A minibinder against a cyanobacterial tetratricopeptide repeat protein

The target is a tetratricopeptide repeat protein from Cyanobacteriota, or possibly one domain of it. Its site is mostly helical, a stretch of hydrophobic side chains with charged residues alongside.

Target sequence: MSQIQEKHTTAMDLAEAGFTAKLQGNLEQASQLIREAFENEQAAAELIAHQLDAEPSRSILHRSAATLAVDCGEFKAAERLIATALSGNPPEQIAEELKDLFIKINLRPYLERNGINIDNEKINALILKSK

Starting binder, 77 residues: QEERERRRERILERFERLLELAIETFEEETRGASPRERRRLRELLPALIRYLFTIEMFRLEFEEAVFEEEEEEERRR

Here is the predicted structure of the unmutated complex.
């Protein structure tokens, strides 16, 4: 648990540094910091992935890692993290958030394959309304 | 219990500092900005604040989960 806690704390600190960099207009630095945050949170999720009884911590870490993965454009990693969490026993609220994130990742590619072009702002609005 | 409250206070203080930094930066950038830049900043700032809130909630939720899990483990002994 302490190694998991250390990686999670590092990830949150890096994500905050990414926020500060975005605020200052340093977008390249922000991207680097957010990617490092994702890598640390992913490592924390991987360390807890096999501890199916460690809820809600297991699901919390997978949700945050998947959220950061999406922020980095790592959609395959996000899908893997979501699937790993959902295959266990996530608390209901976290499970619903993971499903929402999965839809967010996959809806636009699905619509585009079917000849429909819709921007990300419309997709996000539809997901928010479904809640 | 006192340690849990101390952790929660640190998280809230961090959030407040970052929020103040965001407001100050917005005011500074707006003061010297063209009309186009001011519109862009007004559109970006709410998203940045939501991002910050999301990160601090991830931090708080994990801290709460670890604390509750440790208490549950102690009760089983």
């Amino acid at each position: 648990m302490s190694q998991i806690q250390e990686k999670h704390t590092t990830a949150m600190d890096l994500a905050e540094a990414g926020f500060t960099a975005k605020l200052q207009g340093n977008l390249e630095q922000a991207s680097q910091l957010i990617r490092e945050a994702f890598e640390n949170e992913q490592a924390a999720a991987e360390l807890i992935a096999h501890q199916l009884d460690a809820e809600p911590s297991r699901s919390i870490l997978h949700r945050s890692a998947a959220t950061l993965a999406v922020d980095c454009g790592e959609f395959k990693a996000a899908e893997r993290l979501i699937a790993t969490a959902l295959s266990g026993n996530p608390p209901e609220q976290i499970a619903e958030e993971l499903k929402d994130l999965f839809i967010k990742i996959n809806l636009r590619p699905y619509l585009e394959r079917n000849g429909i072009n819709i921007d990300n702002e419309k997709i996000n609005a539809l997901i928010l309304k479904s809640k | 219990q006192e340690e849990r409250e101390r952790r929660r206070e640190r998280i809230l203080e961090r959030f407040e500092r970052l929020l103040e930094l965001a407001i100050e930066t917005f005011e500074e950038e707006t003061r010297g900005a063209s009309p186009r830049e001011r519109r862009r900043l007004r559109e970006l700032l709410p998203a940045l604040i939501r991002y910050l809130f999301t990160i601090e909630m991830f931090r708080l939720e994990f801290e709460e989960a670890v604390f509750e899990e440790e208490e549950e483990e102690e009760r089983r002994r």

Nothing here was measured experimentally; structures and binding effects are all computed predictions.

The binder's second helix makes most of the interface, running from the target's Phe19 and Leu23 past Met12 to Pro56. Its first helix adds contacts with the target's Glu16 and Leu23. Each mutant is built on and compared with the running best, initially this starting design.

The first mutant changes leucine 48 to tyrosine, glutamate 56 to lysine and phenylalanine 58 to arginine, and predicted binding is much weaker. Originally Leu48 touches the target's Lys22 and Leu23, Glu56 sits near its like-charged Glu16, and Phe58 covers its Met12, Ser64 and Thr67. The mutant cannot be placed reliably. Burying arginine may outweigh any relief of repulsion, but the changes cannot be separated.

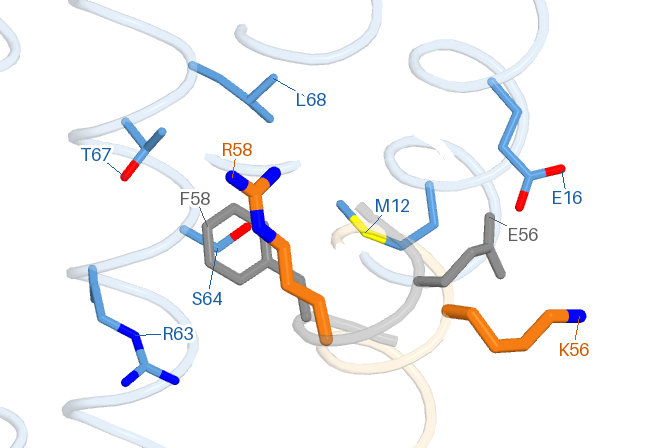
Phenylalanine 58 to arginine and glutamate 56 to lysine, with old side chains gray, new ones orange, and target residues including Met12, Glu16 and Ser64 blue. Here and below, any dashes link polar atoms that lie close in one sampled model; some don't hold up in repeat predictions, and the text doesn't count them.

Changing isoleucine 55 to phenylalanine is predicted to impair binding severely. Ile55 rests against the target's Met12 and Ala15, and with the ring there no dependable complex emerges. The space is probably too tight.

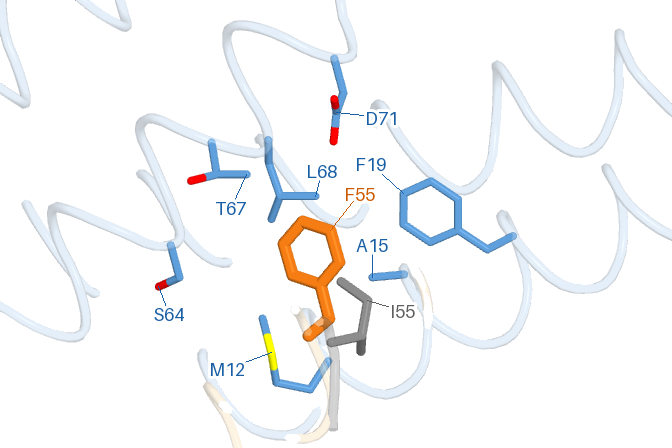
Isoleucine 55 to phenylalanine, near target Met12, Ala15 and Phe19.

Leucine 18 to tyrosine gives a large predicted loss. The leucine lies against the target's Glu16, where a longer, rigid side chain may not fit, though the mutant's placement is too uncertain to tell.

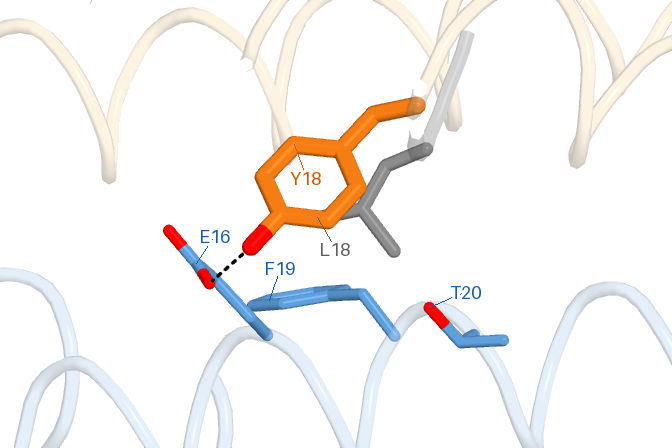
Leucine 18 to tyrosine, beside target Glu16, Phe19 and Thr20.

Combining leucine 45 to tryptophan, arginine 59 to tyrosine and phenylalanine 62 to tryptophan makes a far poorer predicted binder. Leu45 only grazes the target's Leu23, but Arg59 forms salt bridges with its Asp13 and Glu16 and hydrogen-bonds to its Met12 backbone. Phe62 nestles among target Gln5, His8, Ser57, Ile60 and Leu61. Lost charge pairing and added bulk could both explain why no clear binding mode remains.

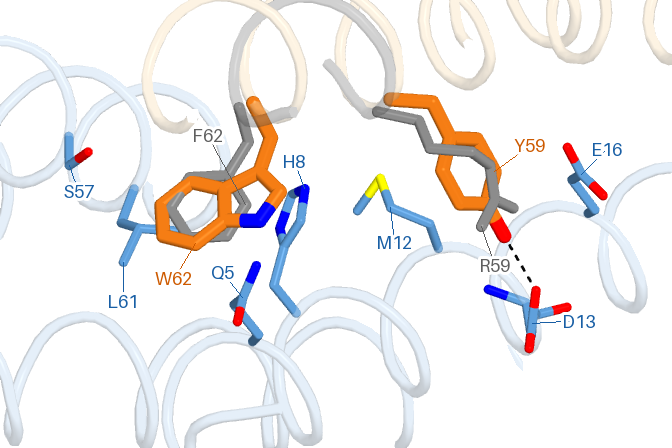
Phenylalanine 62 to tryptophan and arginine 59 to tyrosine, with target His8, Met12, Asp13 and Glu16.

With phenylalanine 62 to serine alone, predicted binding is much weaker. The mutant has no trustworthy docked position, presumably because a small polar side chain cannot fill the space between the target's His8, Ile60 and Leu61.

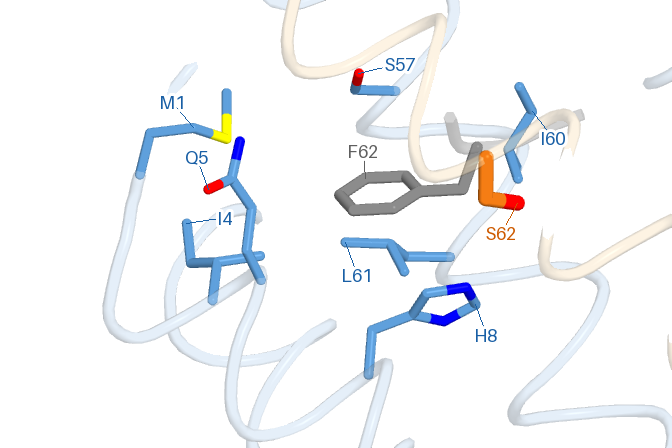
Phenylalanine 62 to serine, overlaid on the earlier design's pose, among target His8, Ile60 and Leu61.

Alanine 22 to phenylalanine is predicted to impair binding. The ring keeps alanine's contact with the target's Leu23 and also reaches its Phe19, so the contacts alone do not explain the loss.

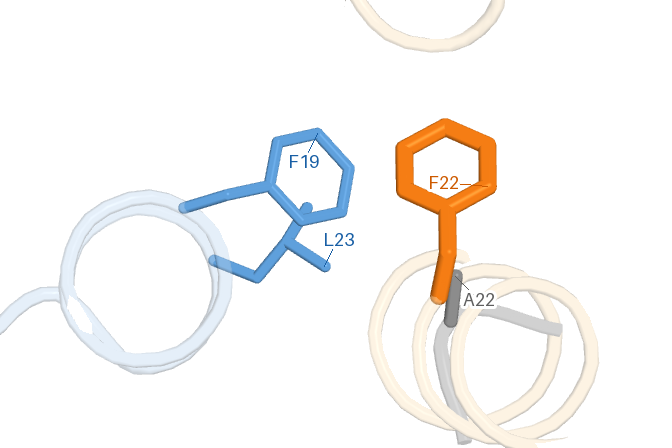
Alanine 22 to phenylalanine, beside target Phe19 and Leu23.

Together, arginine 59 to lysine, glutamate 61 to methionine and alanine 65 to tryptophan bring a large predicted loss. Lysine keeps the charge but may not reproduce arginine's hydrogen bonding. Methionine cannot make Glu61's salt bridge to the target's Arg63, and tryptophan adds bulk where Ala65 meets its Pro56. The new arrangement is unresolved, and no single change can be blamed.

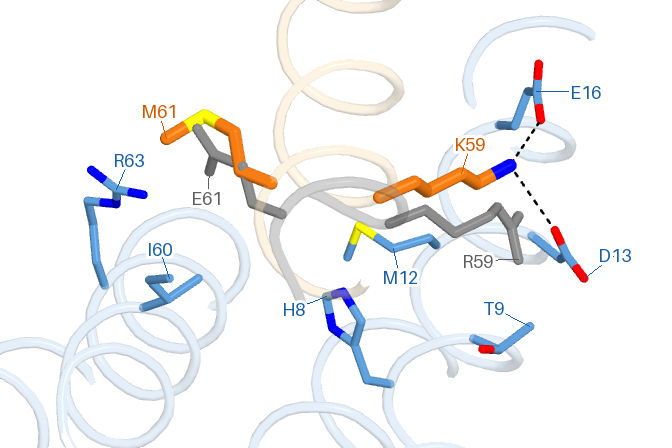
Arginine 59 to lysine and glutamate 61 to methionine, with target Asp13, Glu16 and Arg63.

Alanine 65 to tyrosine yields a poorer predicted binder. Alanine's contact with the target's Pro56 gives way to an ill-defined complex, suggesting that the helix passes too close here for an aromatic ring.

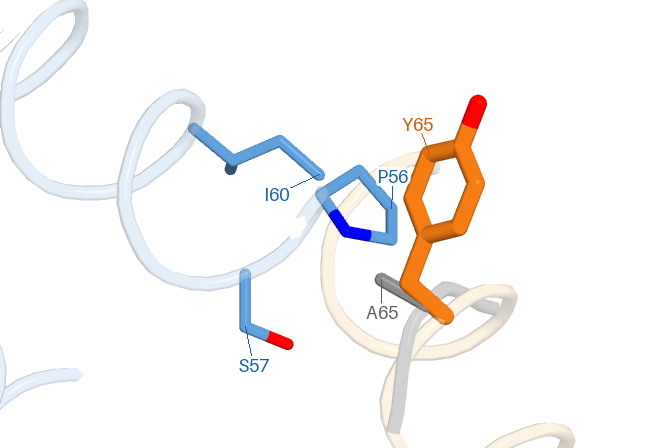
Alanine 65 to tyrosine, near target Pro56, Ser57 and Ile60.

Changing isoleucine 55 to valine is predicted to improve binding. Valine still touches the target's Met12 and Ala15. Elsewhere the binder's Arg14 gains a salt bridge to target Asp13, Tyr51 reaches target Ile34, and Val66 meets target Gln5. Removing one carbon may let the helix settle more closely. This becomes the running best.

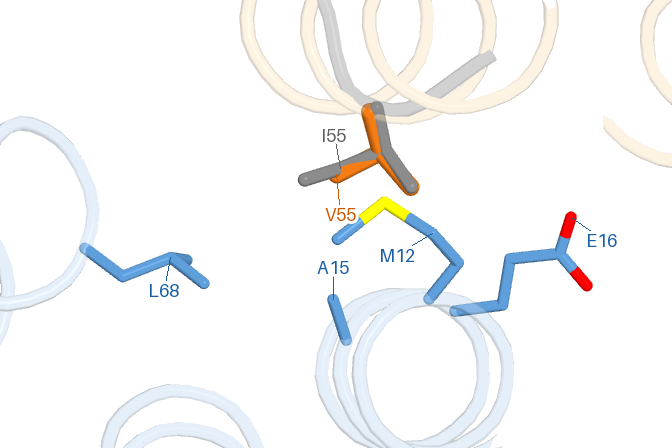
Isoleucine 55 to valine, beside target Met12 and Ala15.

Tyrosine 51 to phenylalanine makes predicted binding much weaker. The ring stays on the target's Ala15 and Phe19 but loses its hydrogen bond to the Ala15 backbone and exchanges target Ile34 for Leu68. The newly gained Arg14 and Val66 contacts also disappear. The hydroxyl may help position the helix in this particular sequence.

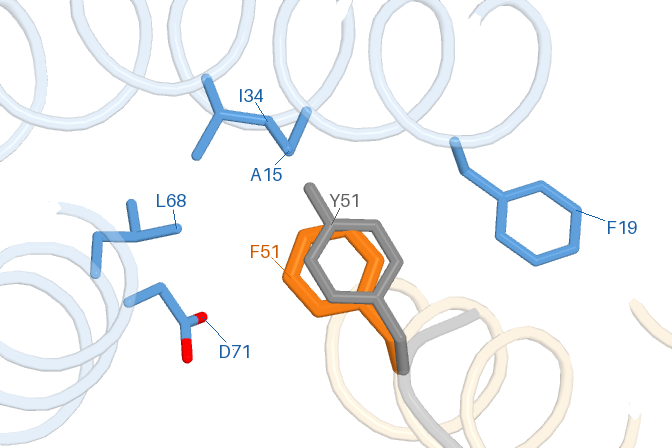
Tyrosine 51 to phenylalanine, among target Ala15, Phe19, Ile34 and Leu68.

The mutant with leucine 18 to tryptophan, leucine 21 to alanine and valine 55 to phenylalanine is a far poorer predicted binder. The old residues touch the target's Glu16, Leu23, and Met12 with Ala15, respectively; the new ones cannot be located with confidence. Crowding would fit the earlier single changes at 18 and 55.

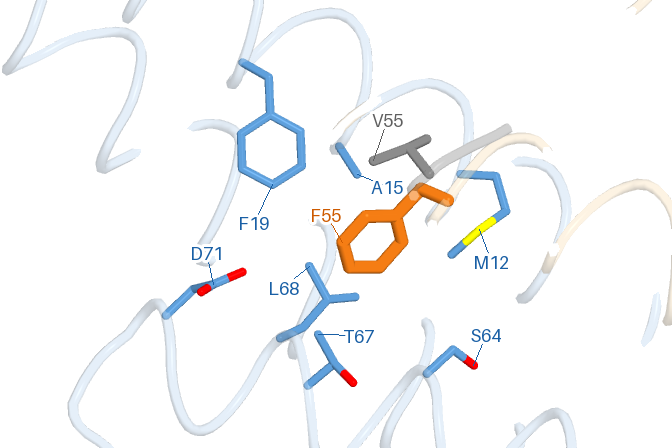
Valine 55 to phenylalanine, near target Met12, Ala15 and Phe19.

Leucine 48 to asparagine, arginine 50 to alanine and methionine 57 to lysine are together predicted to impair binding greatly. Residue 48 shifts from the target's Lys22 to Leu23, while residue 50 has no lasting contact either way. Unlike the methionine, Lys57 engages the target, pairing with Glu97 but approaching the positive Arg63. The binder's Arg14 and Leu21 lose contacts while its Thr25 gains target Gln24, hinting at a displaced first helix.

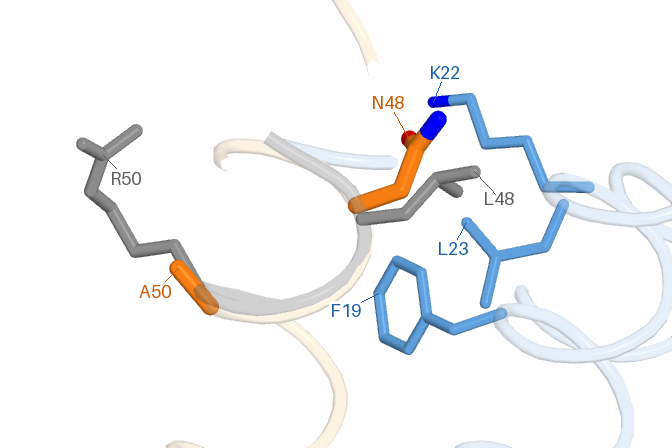
Leucine 48 to asparagine and arginine 50 to alanine, with target Phe19, Lys22 and Leu23.

Arginine 10 to glutamate gives a predicted gain. Neither side chain contacts the target consistently, and the binder's Val66 loses target Gln5, so the contacts offer no explanation. Charge balance along the arginine-rich first helix is one possibility. The change joins Val55 in the running best.

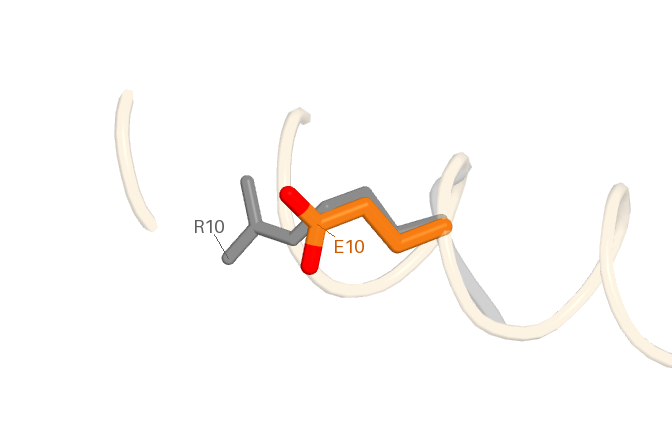
Arginine 10 to glutamate, with no target residue near enough to draw.

With leucine 48 to lysine, leucine 52 to phenylalanine and phenylalanine 62 to methionine, predicted binding is far weaker. In the running best both leucines lie on the target's Phe19, and Phe62 sits by its His8 and Ile60. No convincing complex forms, perhaps because both hydrophobic patches are disturbed at once.

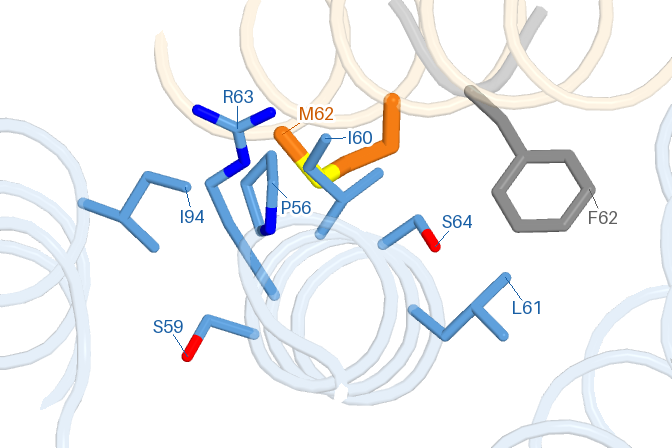
Phenylalanine 62 to methionine, overlaid on the earlier design's pose, near target Ile60, Leu61 and Ser64.

Leucine 48 to aspartate produces a large predicted loss. Leucine leans on the target's Phe19 and Lys22; aspartate still touches the ring and forms a salt bridge with the lysine. However, the binder's Arg14, Phe58 and Glu69 lose target Asp13, Met12 and Pro56, respectively. The ion pair probably cannot repay placing a carboxylate against a hydrophobic surface.

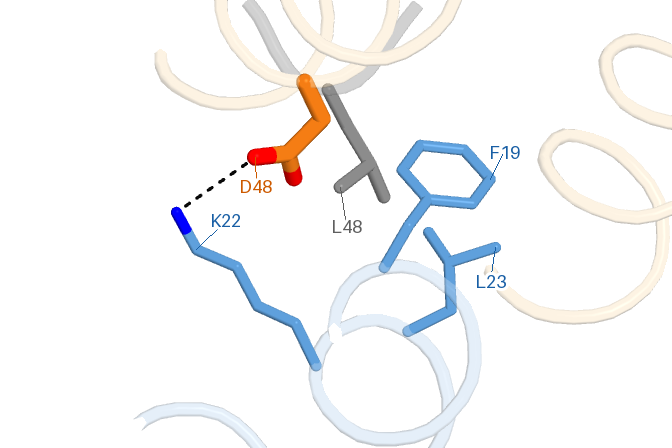
Leucine 48 to aspartate, beside target Phe19, Lys22 and Leu23.

Combining arginine 7 to glutamate, tyrosine 51 to phenylalanine and glutamate 63 to valine makes a better predicted binder. Positions 7 and 63 have no persistent target contact before or after. Phe51 again lacks the hydrogen bond, but now keeps the target's Ile34 along with Ala15 and Phe19. Its effect apparently depends on the surrounding sequence, which now also includes Glu10. No one change can take the credit, and all three enter the running best.

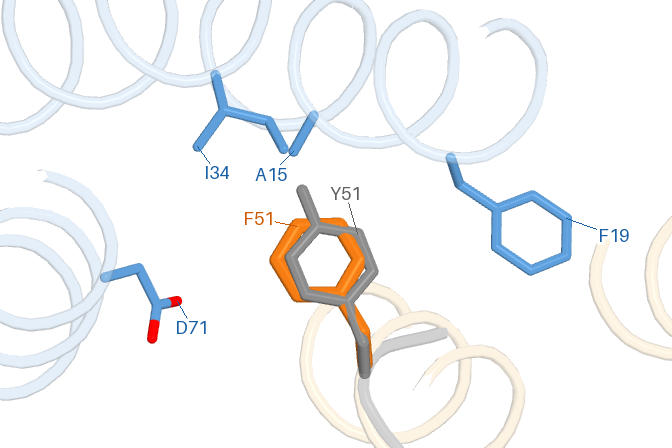
Tyrosine 51 to phenylalanine, among target Ala15, Phe19 and Ile34.

Threonine 25 to isoleucine, glutamate 61 to tryptophan and phenylalanine 62 to tyrosine are jointly predicted to impair binding severely. Beforehand, Thr25 touches the target's Leu23, Glu61 pairs with its Arg63, and Phe62 lies against its Ile60 and Leu61. The mutant's position is uncertain; losing the salt bridge or burying a hydroxyl could contribute.

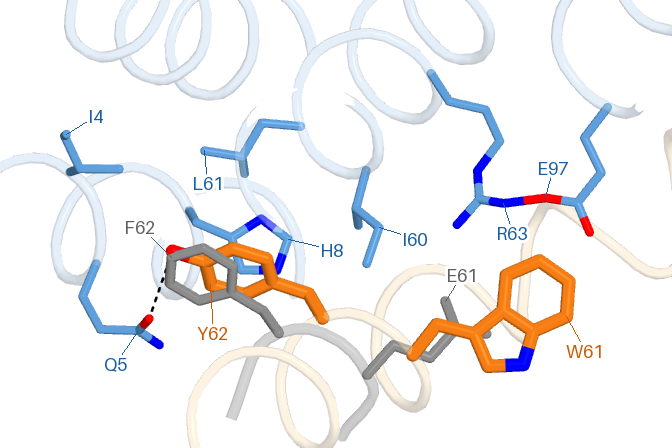
Phenylalanine 62 to tyrosine and glutamate 61 to tryptophan, with target His8, Ile60, Leu61 and Arg63.

The best design overall carries arginine 7 to glutamate, arginine 10 to glutamate, tyrosine 51 to phenylalanine, isoleucine 55 to valine and glutamate 63 to valine. It is a far better predicted binder than the start, with a confidently modelled interface.

Final sequence: QEEREREREEILERFERLLELAIETFEEETRGASPRERRRLRELLPALIRFLFTVEMFRLEFVEAVFEEEEEEERRR

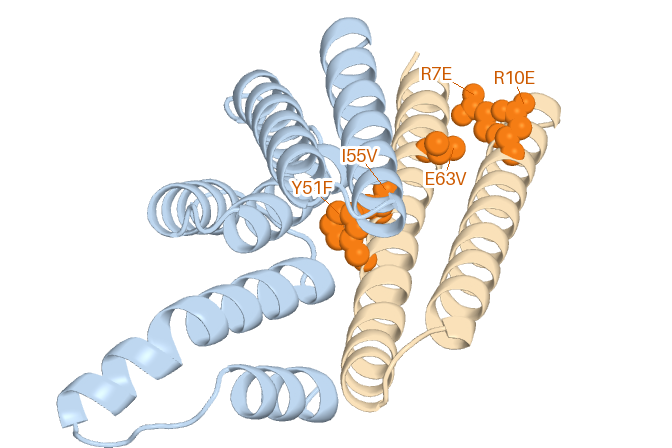
The final complex, with the target pale blue, the binder pale orange and the changed side chains as orange spheres.

The predictions favor a closely fitted hydrophobic face on the binder's second helix. That means leucines at 48 and 52 and an aromatic ring at 51 around the target's Phe19, valine at 55 and phenylalanine at 58 against its Met12, phenylalanine at 62 between its His8, Ile60 and Leu61, and alanine at 65 by its Pro56. On the first helix, Leu18 meets target Glu16 and Phe19, while Leu21, Ala22 and Thr25 cover target Leu23.

The favored designs also keep complementary polar residues, though none is tested alone: Arg14 and Arg59 facing the target's Asp13 and Glu16, Glu61 facing its Arg63, and Glu69 hydrogen-bonding to its Ser57. Away from the interface, glutamate is preferred to arginine at 10. The predictions argue against aromatic rings at binder positions 18, 22, 55 and 65, aspartate at 48 and serine at 62, and against exchanging tyrosine and phenylalanine at 51 without checking the result in the full sequence.